# Mutation notes: an antibody Fv against a bacterial NifU family protein

Target sequence (NifU family protein): MSIEDEKLFDEVKKVIEREIRPIIEADGGRIMLRKVDSGVVYVSLSGACAGCPGAVMTLRGGVERILKMRIKEVKAVKLA

Parent sequence at the start (antibody Fv, heavy and light chains): VH: EVQLVESGGGLVQPGGSLRLSCAASGFNIFLYFIHWVRQAPGKGLEWVASIISIVDKRYYADSVKGRFTISADTSKNTAYLQMNSLRAEDTAVYYCARMGFFTGINYWGQGTLVTVSS VL: DIQMTQSPSSLSASVGDRVTITCRASQSISSALAWYQQKPGKAPKLLIYSASNLHSGVPSRFSGSRSGTDFTLTISSLQPEDFATYYCQQRYNNPPTFGQGTKVEIK

Folding the sequences together gives this model.
């Protein structure tokens, strides 16, 4: 993991903990930051409705939007 | 506490227009699905429209496509349903609702009545 | 659109009875099904989500189960306050569609 990826990981982790995790946990879900690779952020998303692919993909899109709004270096968010 | 309060219902003639409001408090509507669900007198629940502002997506039931528009003003924490070309079959109580990402619709407003009649 | 077919349309039962309501999806929806209770003149209330999870504050006499595309709401011992109409709803994809409802009458 490059120095740039390490810095981005820390920035992403802060935003996830401050702005994203509280929303997801209040809805009975879980988010875990897995890695950052060249601007691509990998997360896992889970909850009671793990078999709801539409909802999980919408949530991924929401996480991506939040991270891009806060951190210019974020290029995409993918599920890991 | 999470609350949703609908307003704007009333009596309107066929072909008329009406705008419903859903004022939200206790959460940021930018981050959640907001749904309009209606119920005709003595009938079941019918989904009408949804908006999820953070990803800028809107969805409509076939019965209302082209006539109804869902929108949100996140600065006022309020969602809207603009209803045009109203028909008698649009007569219903309209509920505003928040749906969780991993749960069902866990918060409902008390509803606002729309009556479409000559 | 995914069609949700509820049965029966209505039923009458006595206090203490075991009541079963069925909802069938027109295609696979995994476990993405919710159950709601609605009393006359009131907004619906969430009972069960993801087919079998009780929502906070819902009495344990309510339970949900899934077998393929068939979903069941069970009230193990009907109480007077359970007089209501019950709706299922899929949330597997948009639009999230409702079943047509089952009216439960106490008697």
């Amino acid at each position: 993991m490059s120095i740039e990826d390490e810095k981005l990981f820390d920035e992403v982790k802060k935003v996830i903990e401050r702005e994203i995790r509280p929303i997801i946990e209040a809805d009975g879900g879980r988010i875990m930051l897995r890695k950052v690779d060249s601007g691509v952020v990998y997360v896992s998303l889970s909850g009671a409705c793990a078999g709801c692919p539409g909802a999980v993909m919408t949530l991924r899109g929401g996480v991506e939007r939040i991270l891009k709004m806060r951190i210019k270096e974020v290029k995409a968010v993918k599920l890991a | 506490e999470v609350q949703l309060v609908e307003s704007g219902g009333g009596l309107v003639q066929p072909g008329g227009s009406l705008r419903l409001s859903c004022a939200a408090s206790g959460f940021n509507i930018f981050l959640y699905f907001i749904h309009w669900v209606r119920q005709a007198p003595g009938k079941g629940l019918e989904w009408v429209a949804s908006i999820i502002s953070i990803v800028d997506k809107r969805y409509y039931a076939d019965s209302v496509k082209g006539r109804f528009t869902i929108s949100a003003d996140t600065s006022k924490n309020t969602a809207y349903l603009q209803m045009n070309s109203l028909r008698a079959e649009d007569t219903a109580v309209y509920y505003c609702a928040r749906m969780g990402f991993f749960t069902g619709i866990n918060y409902w407003g008390q509803g606002t009545l729309v009556t479409v009649s000559s | 659109d995914i069609q949700m077919t509820q049965s029966p349309s209505s039923l009458s039962a006595s206090v203490g009875d075991r009541v079963t309501i069925t909802c069938r999806a027109s295609q696979s929806i995994s476990s993405a099904l919710a159950w709601y209770q609605q009393k006359p003149g009131k907004a619906p209330k969430l009972l069960i989500y993801s087919a079998s999870n009780l929502h906070s504050g819902v009495p344990s006499r309510f339970s949900g189960s899934r077998s393929g595309t068939d979903f069941t709401l069970t009230i193990s011992s009907l109480q007077p306050e359970d007089f209501a109409t019950y709706y299922c709803q899929q949330r597997y994809n948009n639009p999230p569609t409702f079943g047509q409802g089952t009216k439960v009458e106490i008697k």

NifU family proteins are associated with iron–sulfur cluster assembly. The site combined helix residues, including I23, I24, D27, P53, T58, L59, G62, R65 and I66, with a strand residue, S46, and a loop running through G47, A48, C49, G51 and C52. It was mostly greasy or small, with two charged landmarks, the acid D27 and the base R65.

In the starting model, the heavy chain covered the helices. L31 and Y32 lay on I23, F33 and I52 on T58, and I54 on G62, R65 and I66. F101 and F102 reached L59 and the D27 region. The light chain covered the loop through S30, A32, Y49 and S50, with Y92 on P53.

Every structure here was modelled, and whether a mutation helped, hurt or left binding alone was also computed, not measured. Real binding is unknown. Residues were numbered sequentially along each chain, not by an antibody scheme. Each mutant was compared with the parent sequence of the moment, which changed only when a mutant was adopted.

1. Status of heavy L31F/F101W: predicted affinity improved over the parent sequence, and both mutations were carried forward. L31, in CDR-H1, had touched I23; F31 touched I23 and I66. F101, in CDR-H3, had covered L59; W101 covered A55, T58 and L59 and kept its backbone H-bond to D27. The larger aromatic side chains probably buried more of the greasy helix surface, though the two contributions were not separated.

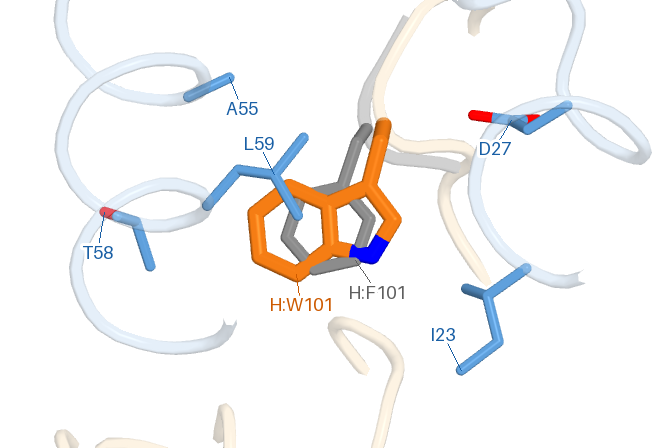
Heavy F101W, with the old side chain in gray, the new one in orange, and target residues I23, D27, A55, T58 and L59 in blue. Dashes in these pictures mark polar contacts in a single prediction; the description keeps to bonds found in a majority of the models.

2. The heavy F102A/light R91M mutant's predicted affinity for the target decreased sharply, so the parent sequence stayed. F102, in CDR-H3, had covered target I24, G29, S46, G47 and L59, with a backbone H-bond to D27. A102 met only G28 and A48. In CDR-L3, R91 had lain along C49 and C52, while M91 kept just a slight contact with C52. Heavy R98 gained a salt bridge with D27, but heavy T103 lost its H-bond there. The likeliest reason was that the small alanine left much of this surface uncovered, though R91M may have contributed.

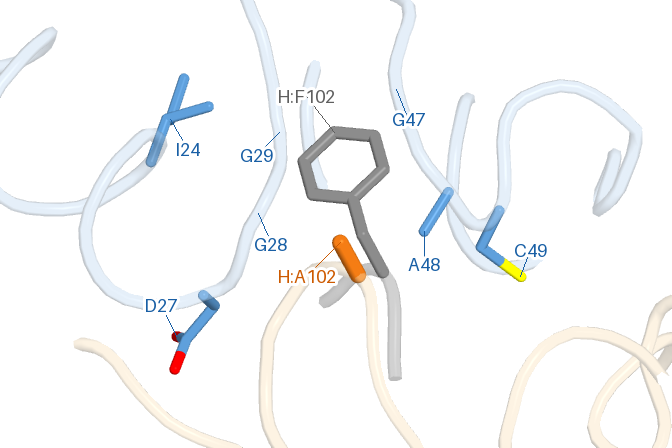
Heavy F102A near target residues I24, D27, G28, G29, G47, A48 and C49.

3. The heavy G100R/light S50D mutant was predicted to bind far less strongly, and it was not adopted. R100, in CDR-H3, formed a salt bridge with D27 and a side-chain H-bond to the backbone of A26, where G100 had made only slight contact. In CDR-L2, the S50 side chain had H-bonded to the backbone of A48 and C49; D50 lost those bonds. Heavy F102 and T103 also lost their H-bonds to D27. Swapping a small neutral side chain for a charged one at light 50 may have hurt, but the pair left the blame unassigned. The new charge pairing at D27 did not rescue the mutant.

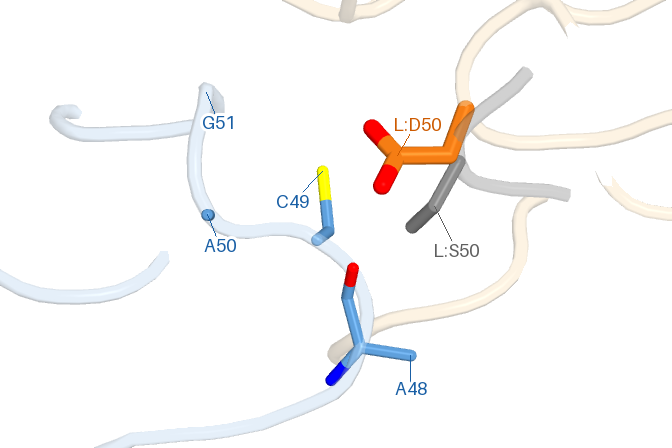
Light S50D near target residues A48, C49, A50 and G51.

4. Here's the takeaway for heavy Y32H/R58T: binding was predicted to hold about steady, and the parent sequence was kept. Y32, in CDR-H1, had lain against I23; H32 made only light contact with I23 and D27. In CDR-H2, neither R58 nor its threonine replacement held a steady target contact. Elsewhere, new salt bridges joined heavy D56 to R65 and heavy R98 to D27, while W101 lost A55 and F102 lost both I24 and its backbone H-bond to D27. These gains and losses may roughly have cancelled.

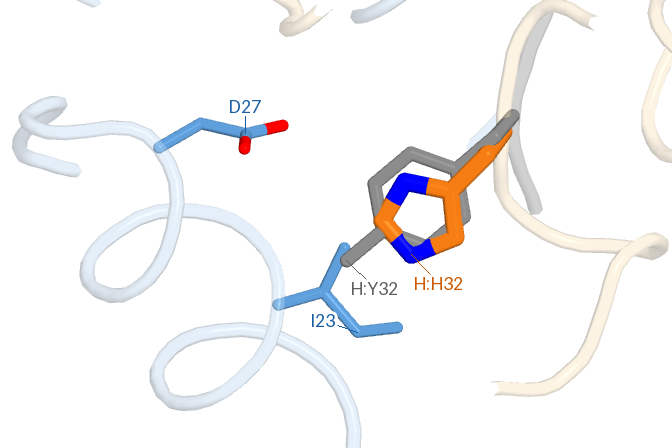
Heavy Y32H near target residues I23 and D27.

5. Status of heavy I54Y/light S30R: predicted affinity diminished greatly versus the parent sequence, which remained in place. I54, in CDR-H2, had sat on G62, R65 and I66. Y54 gained T58 and G61 and side-chain H-bonds to the backbone of T58 and G62, but gave up I66. In CDR-L1, S30 had rested on G51, and R30 held no steady contact. Light S50 and R91 also lost contacts with the loop. One possible reason is that the bulky, charged arginine suited the spot beside G51 poorly. The contacts gained by Y54 make the size of the drop hard to explain.

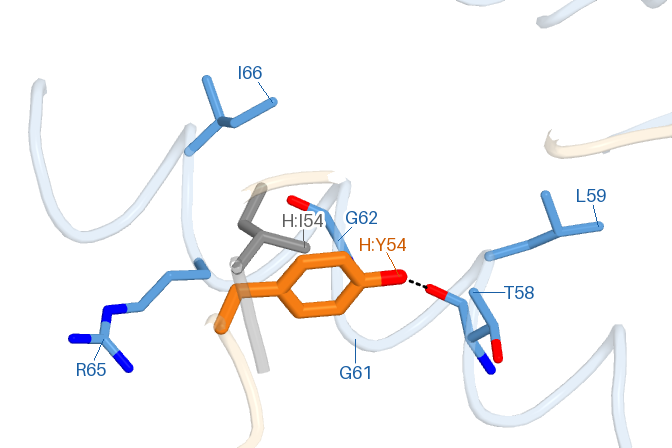
Heavy I54Y near target residues T58, L59, G61, G62, R65 and I66.

6. The heavy S53W/light R91V mutant's predicted affinity for the target decreased by a wide margin, and it was dropped. S53, in CDR-H2, had only brushed R65; W53 gained a backbone H-bond to it, but no steady side-chain packing. In CDR-L3, R91 had covered C49 and C52, whereas V91 kept a faint contact with C52. Heavy R98 again paired with D27 as T103 lost its H-bond there. Valine's shorter side chain probably could not span both cysteines, but the cost of S53W was not isolated.

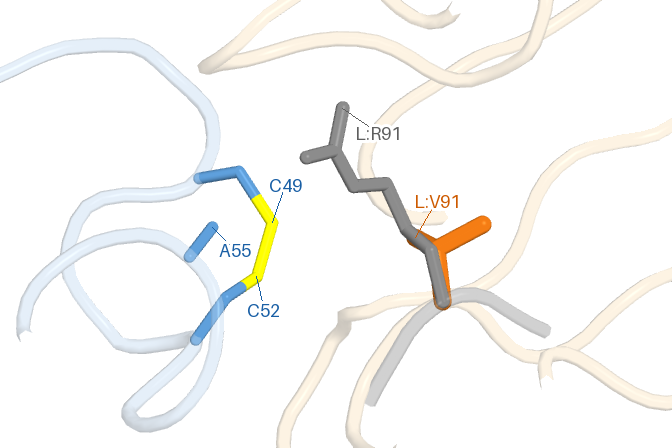
Light R91V near target residues C49, C52 and A55.

7. The heavy F30W/G100S mutant was predicted to bind more strongly and became the new parent sequence. F30, in CDR-H1, had grazed R65; W30 lay across R65, I66 and M69. In CDR-H3, S100 made only slight contact with D27, much as G100 had. The D27 contacts were rearranged: R98 formed a salt bridge, while F102 and T103 lost their H-bonds. F102 also picked up G28 and a backbone-to-backbone H-bond with C49. The broad aromatic surface of W30 is a plausible source of the gain, though G100S came with it.

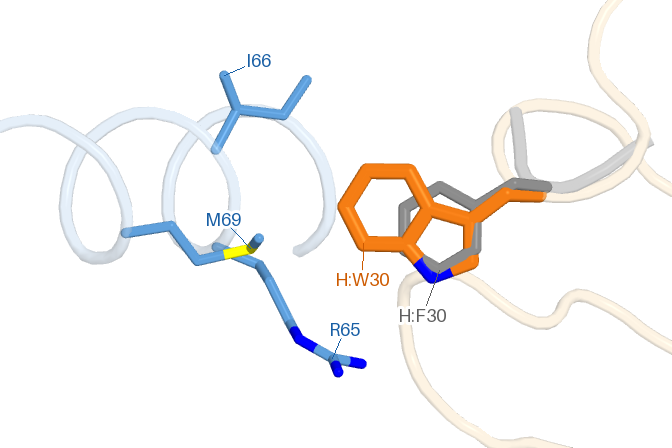
Heavy F30W near target residues R65, I66 and M69.

8. Here's the takeaway for heavy M99G/light N53T: binding was predicted to deteriorate, and the parent sequence was retained. M99, in CDR-H3, had no steady contact with the target, and neither did G99. N53, in CDR-L2, had touched A48 lightly, and T53 lost even that. Such small changes do not explain the drop. Glycine is the most flexible residue, so M99G may have loosened the CDR-H3 loop, but this was not tested separately.

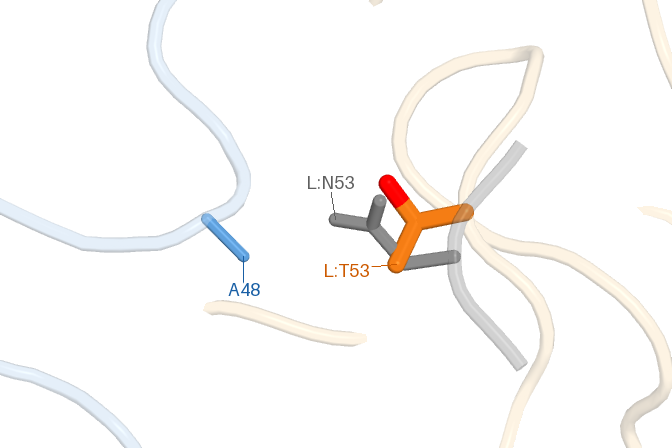
Light N53T near target residue A48.

9. Status of heavy Y32H/I105L: predicted affinity was roughly retained from the parent sequence, and neither mutation was adopted. In the current parent, Y32 packed against both I23 and D27; H32 again made only light contact with them. I105, late in CDR-H3, had no steady target contact before or after becoming leucine. Histidine is smaller than tyrosine but still aromatic, which may be enough at this position.

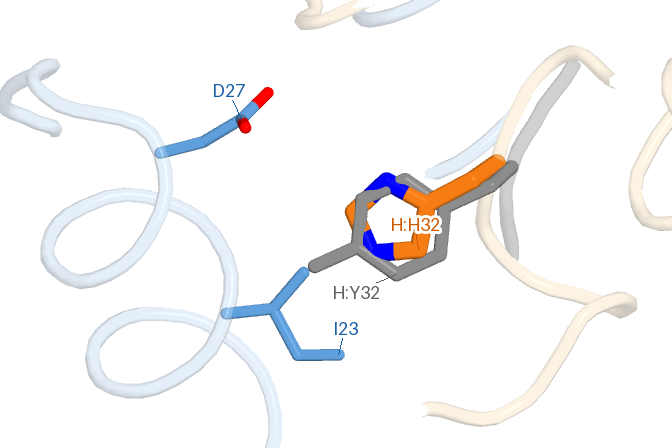
Heavy Y32H near target residues I23 and D27.

10. The heavy Y32G/light Y92H mutant's predicted affinity for the target fell heavily, and the parent sequence stood. G32 lost the CDR-H1 contacts with I23 and D27 altogether. In CDR-L3, H92 still covered P53, as Y92 had. Other heavy-chain contacts faded too: W30 and I54 lost R65, and F33 lost T58. With no side chain, glycine probably left a gap at heavy 32, but a contribution from Y92H cannot be excluded.

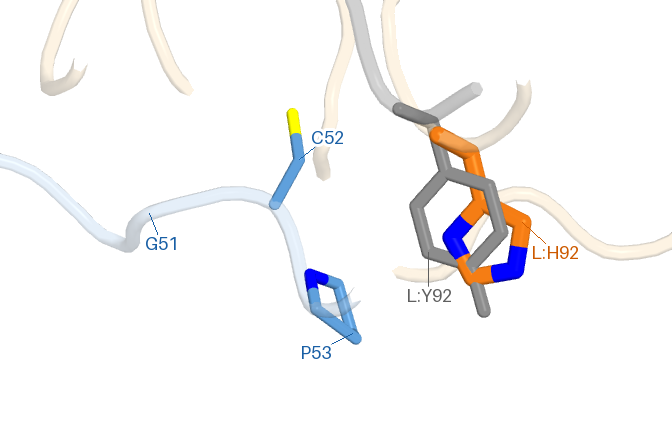
Light Y92H near target residues G51, C52 and P53.

11. The heavy T103S/light N53K mutant was predicted to bind about as strongly, and the parent sequence was kept. T103, in CDR-H3, had only brushed D27, and S103 held no steady contact. In CDR-L2, N53 had grazed A48, and K53 let go of it. Both residues had little contact to lose, which may be why the result barely moved.

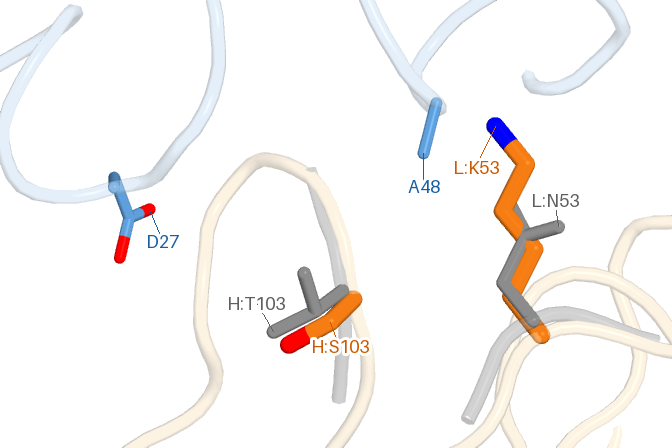
Heavy T103S and light N53K near target residues D27 and A48.

12. Here's the takeaway for heavy Y32H/light P95L: binding was predicted to improve, and the pair entered the parent sequence. H32 once more had only light contact with I23 and D27. In CDR-L3, neither P95 nor L95 held the target steadily, but neighbors did more: Y92 gained a backbone-to-backbone H-bond with G54, and N94 packed on G54 and H-bonded to T58. Replacing the rigid proline may have let the loop settle closer. Y32H had twice been near neutral in other pairs, which points toward P95L without isolating it.

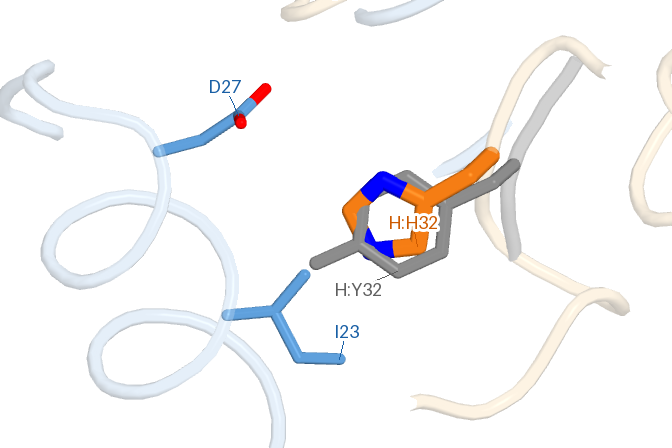
Heavy Y32H near target residues I23 and D27.

13. Status of heavy F102M/light R91K: predicted affinity diminished versus the parent sequence, which was left unchanged. F102 had touched I24, D27, G28, G29, S46, G47 and L59; M102 kept only D27, G29 and G47, and the backbone H-bond with C49 was lost. K91 still covered C49 and C52. Heavy S100 also lost its side-chain H-bond to the backbone of D27. Methionine is greasy but lacks an aromatic ring, which probably made it a poorer fit here.

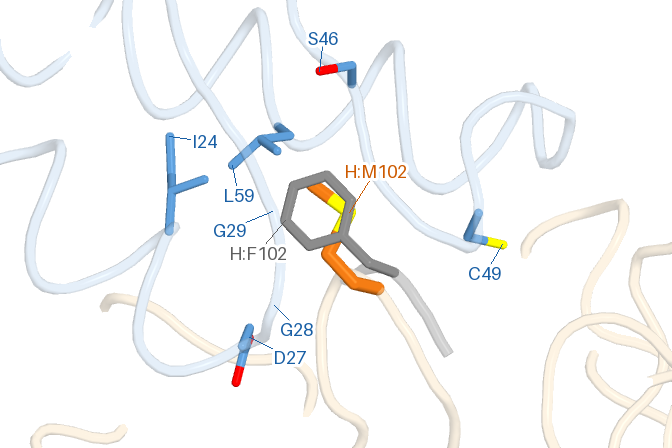
Heavy F102M near target residues I24, D27, G28, G29, S46, C49 and L59.

14. The light Y49F/N93L mutant's predicted affinity for the target was more or less maintained, and the parent sequence was not changed. Y49, a framework residue, lay on A48, and F49 did the same. In CDR-L3, N93 had brushed G54; L93 brushed P53 and G54. Phenylalanine keeps tyrosine's ring and loses only the hydroxyl, which apparently mattered little beside A48.

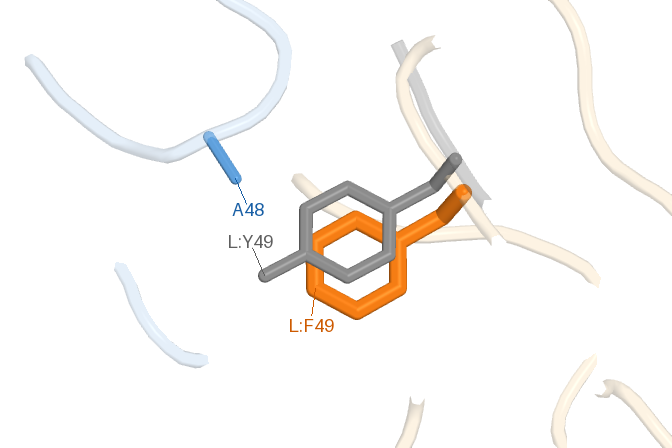
Light Y49F near target residue A48.

15. The heavy I52F/I54V mutant was predicted to bind less strongly and was set aside. Both positions are in CDR-H2. F52 kept T58 and added G62. V54 held G62 and R65 but lost I66 and the backbone H-bond to R65. Heavy W30 also lost R65, and V55 lost G61. Valine is one carbon shorter than isoleucine, so it probably reached the helix less well, though I52F may have shared in the loss.

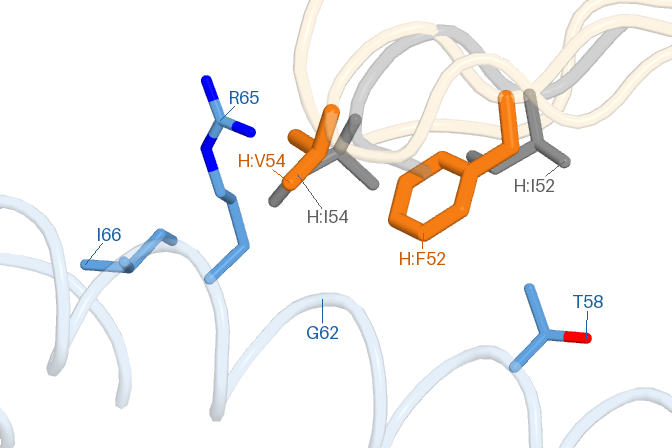
Heavy I52F and I54V near target residues T58, G62, R65 and I66.

16. Here's the takeaway for heavy F31W/S100G: binding was predicted to hold nearly steady, and the parent sequence was kept. F31, in CDR-H1, had covered I23, L59 and I66; W31 covered I20, I23 and I66. In CDR-H3, the S100 side chain had H-bonded to D27 and its backbone, and G100 made only slight contact. I54 lost R65 and F102 lost its backbone H-bond with C49, while S53 gained a backbone H-bond to R65. Tryptophan's greasy ring system may have offset some of the lost polar contacts.

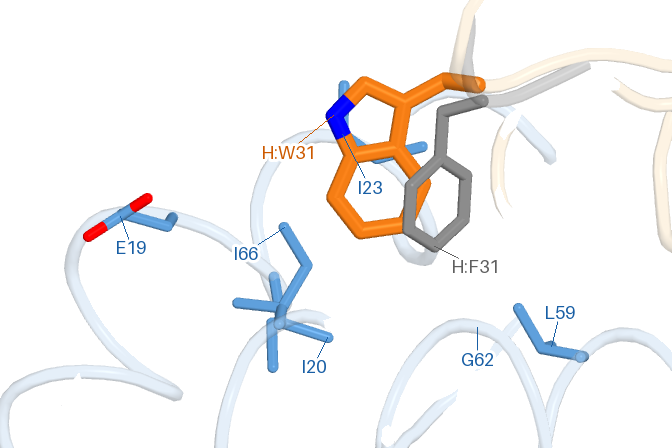
Heavy F31W near target residues E19, I20, I23, L59, G62 and I66.

The best design overall was the parent sequence set by mutant 12. It carried heavy F30W, L31F, Y32H, G100S and F101W with light P95L, and its predicted binding was far better than the starting design's.

Final sequence (heavy and light chains): VH: EVQLVESGGGLVQPGGSLRLSCAASGFNIWFHFIHWVRQAPGKGLEWVASIISIVDKRYYADSVKGRFTISADTSKNTAYLQMNSLRAEDTAVYYCARMSWFTGINYWGQGTLVTVSS VL: DIQMTQSPSSLSASVGDRVTITCRASQSISSALAWYQQKPGKAPKLLIYSASNLHSGVPSRFSGSRSGTDFTLTISSLQPEDFATYYCQQRYNNLPTFGQGTKVEIK

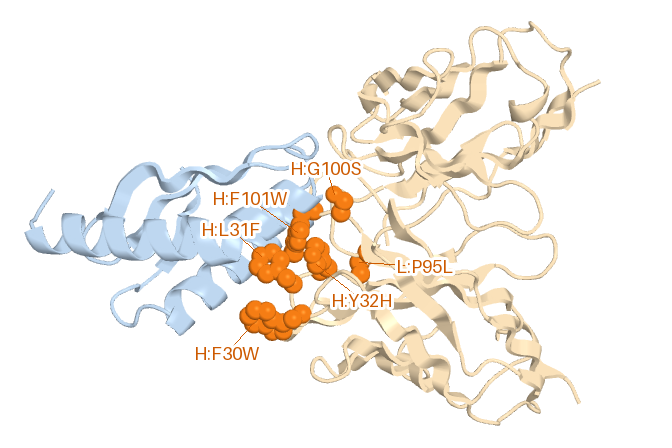
The whole final complex, with the target in pale blue, the binder in pale orange, and the side chains that differ from the start as orange spheres.

What this target wants from a binder, as far as the predictions go, is a heavy chain that lays aromatic and greasy side chains over the helices. Heavy 102 favored phenylalanine, as alanine and methionine both came with losses. Large aromatics at heavy 30, 31 and 101 arrived with gains, and at 31 tryptophan did about as well as phenylalanine. Heavy 54 favored isoleucine over both valine and tyrosine. Heavy 32 tolerated histidine, but glycine there came with a large loss.

On the light chain, the predictions favored keeping the small, neutral S30 and S50 against the loop, and R91 over C49 and C52. At 49, the ring seemed to matter more than the hydroxyl. L95 went with better contacts from Y92 and N94. Most mutations were tested in pairs, so these preferences remain provisional.

The D27 contacts need care. A salt bridge from heavy R98 appeared in better, similar and much worse mutants alike, so it did not guarantee a gain. Serine at heavy 100 came with an improvement, yet returning to glycine alongside F31W cost little, while arginine there accompanied a large loss. The predictions favor avoiding undersized residues at heavy 102, charged replacements at light 30 and 50, and changes that trade the greasy helix contacts for one more polar bond.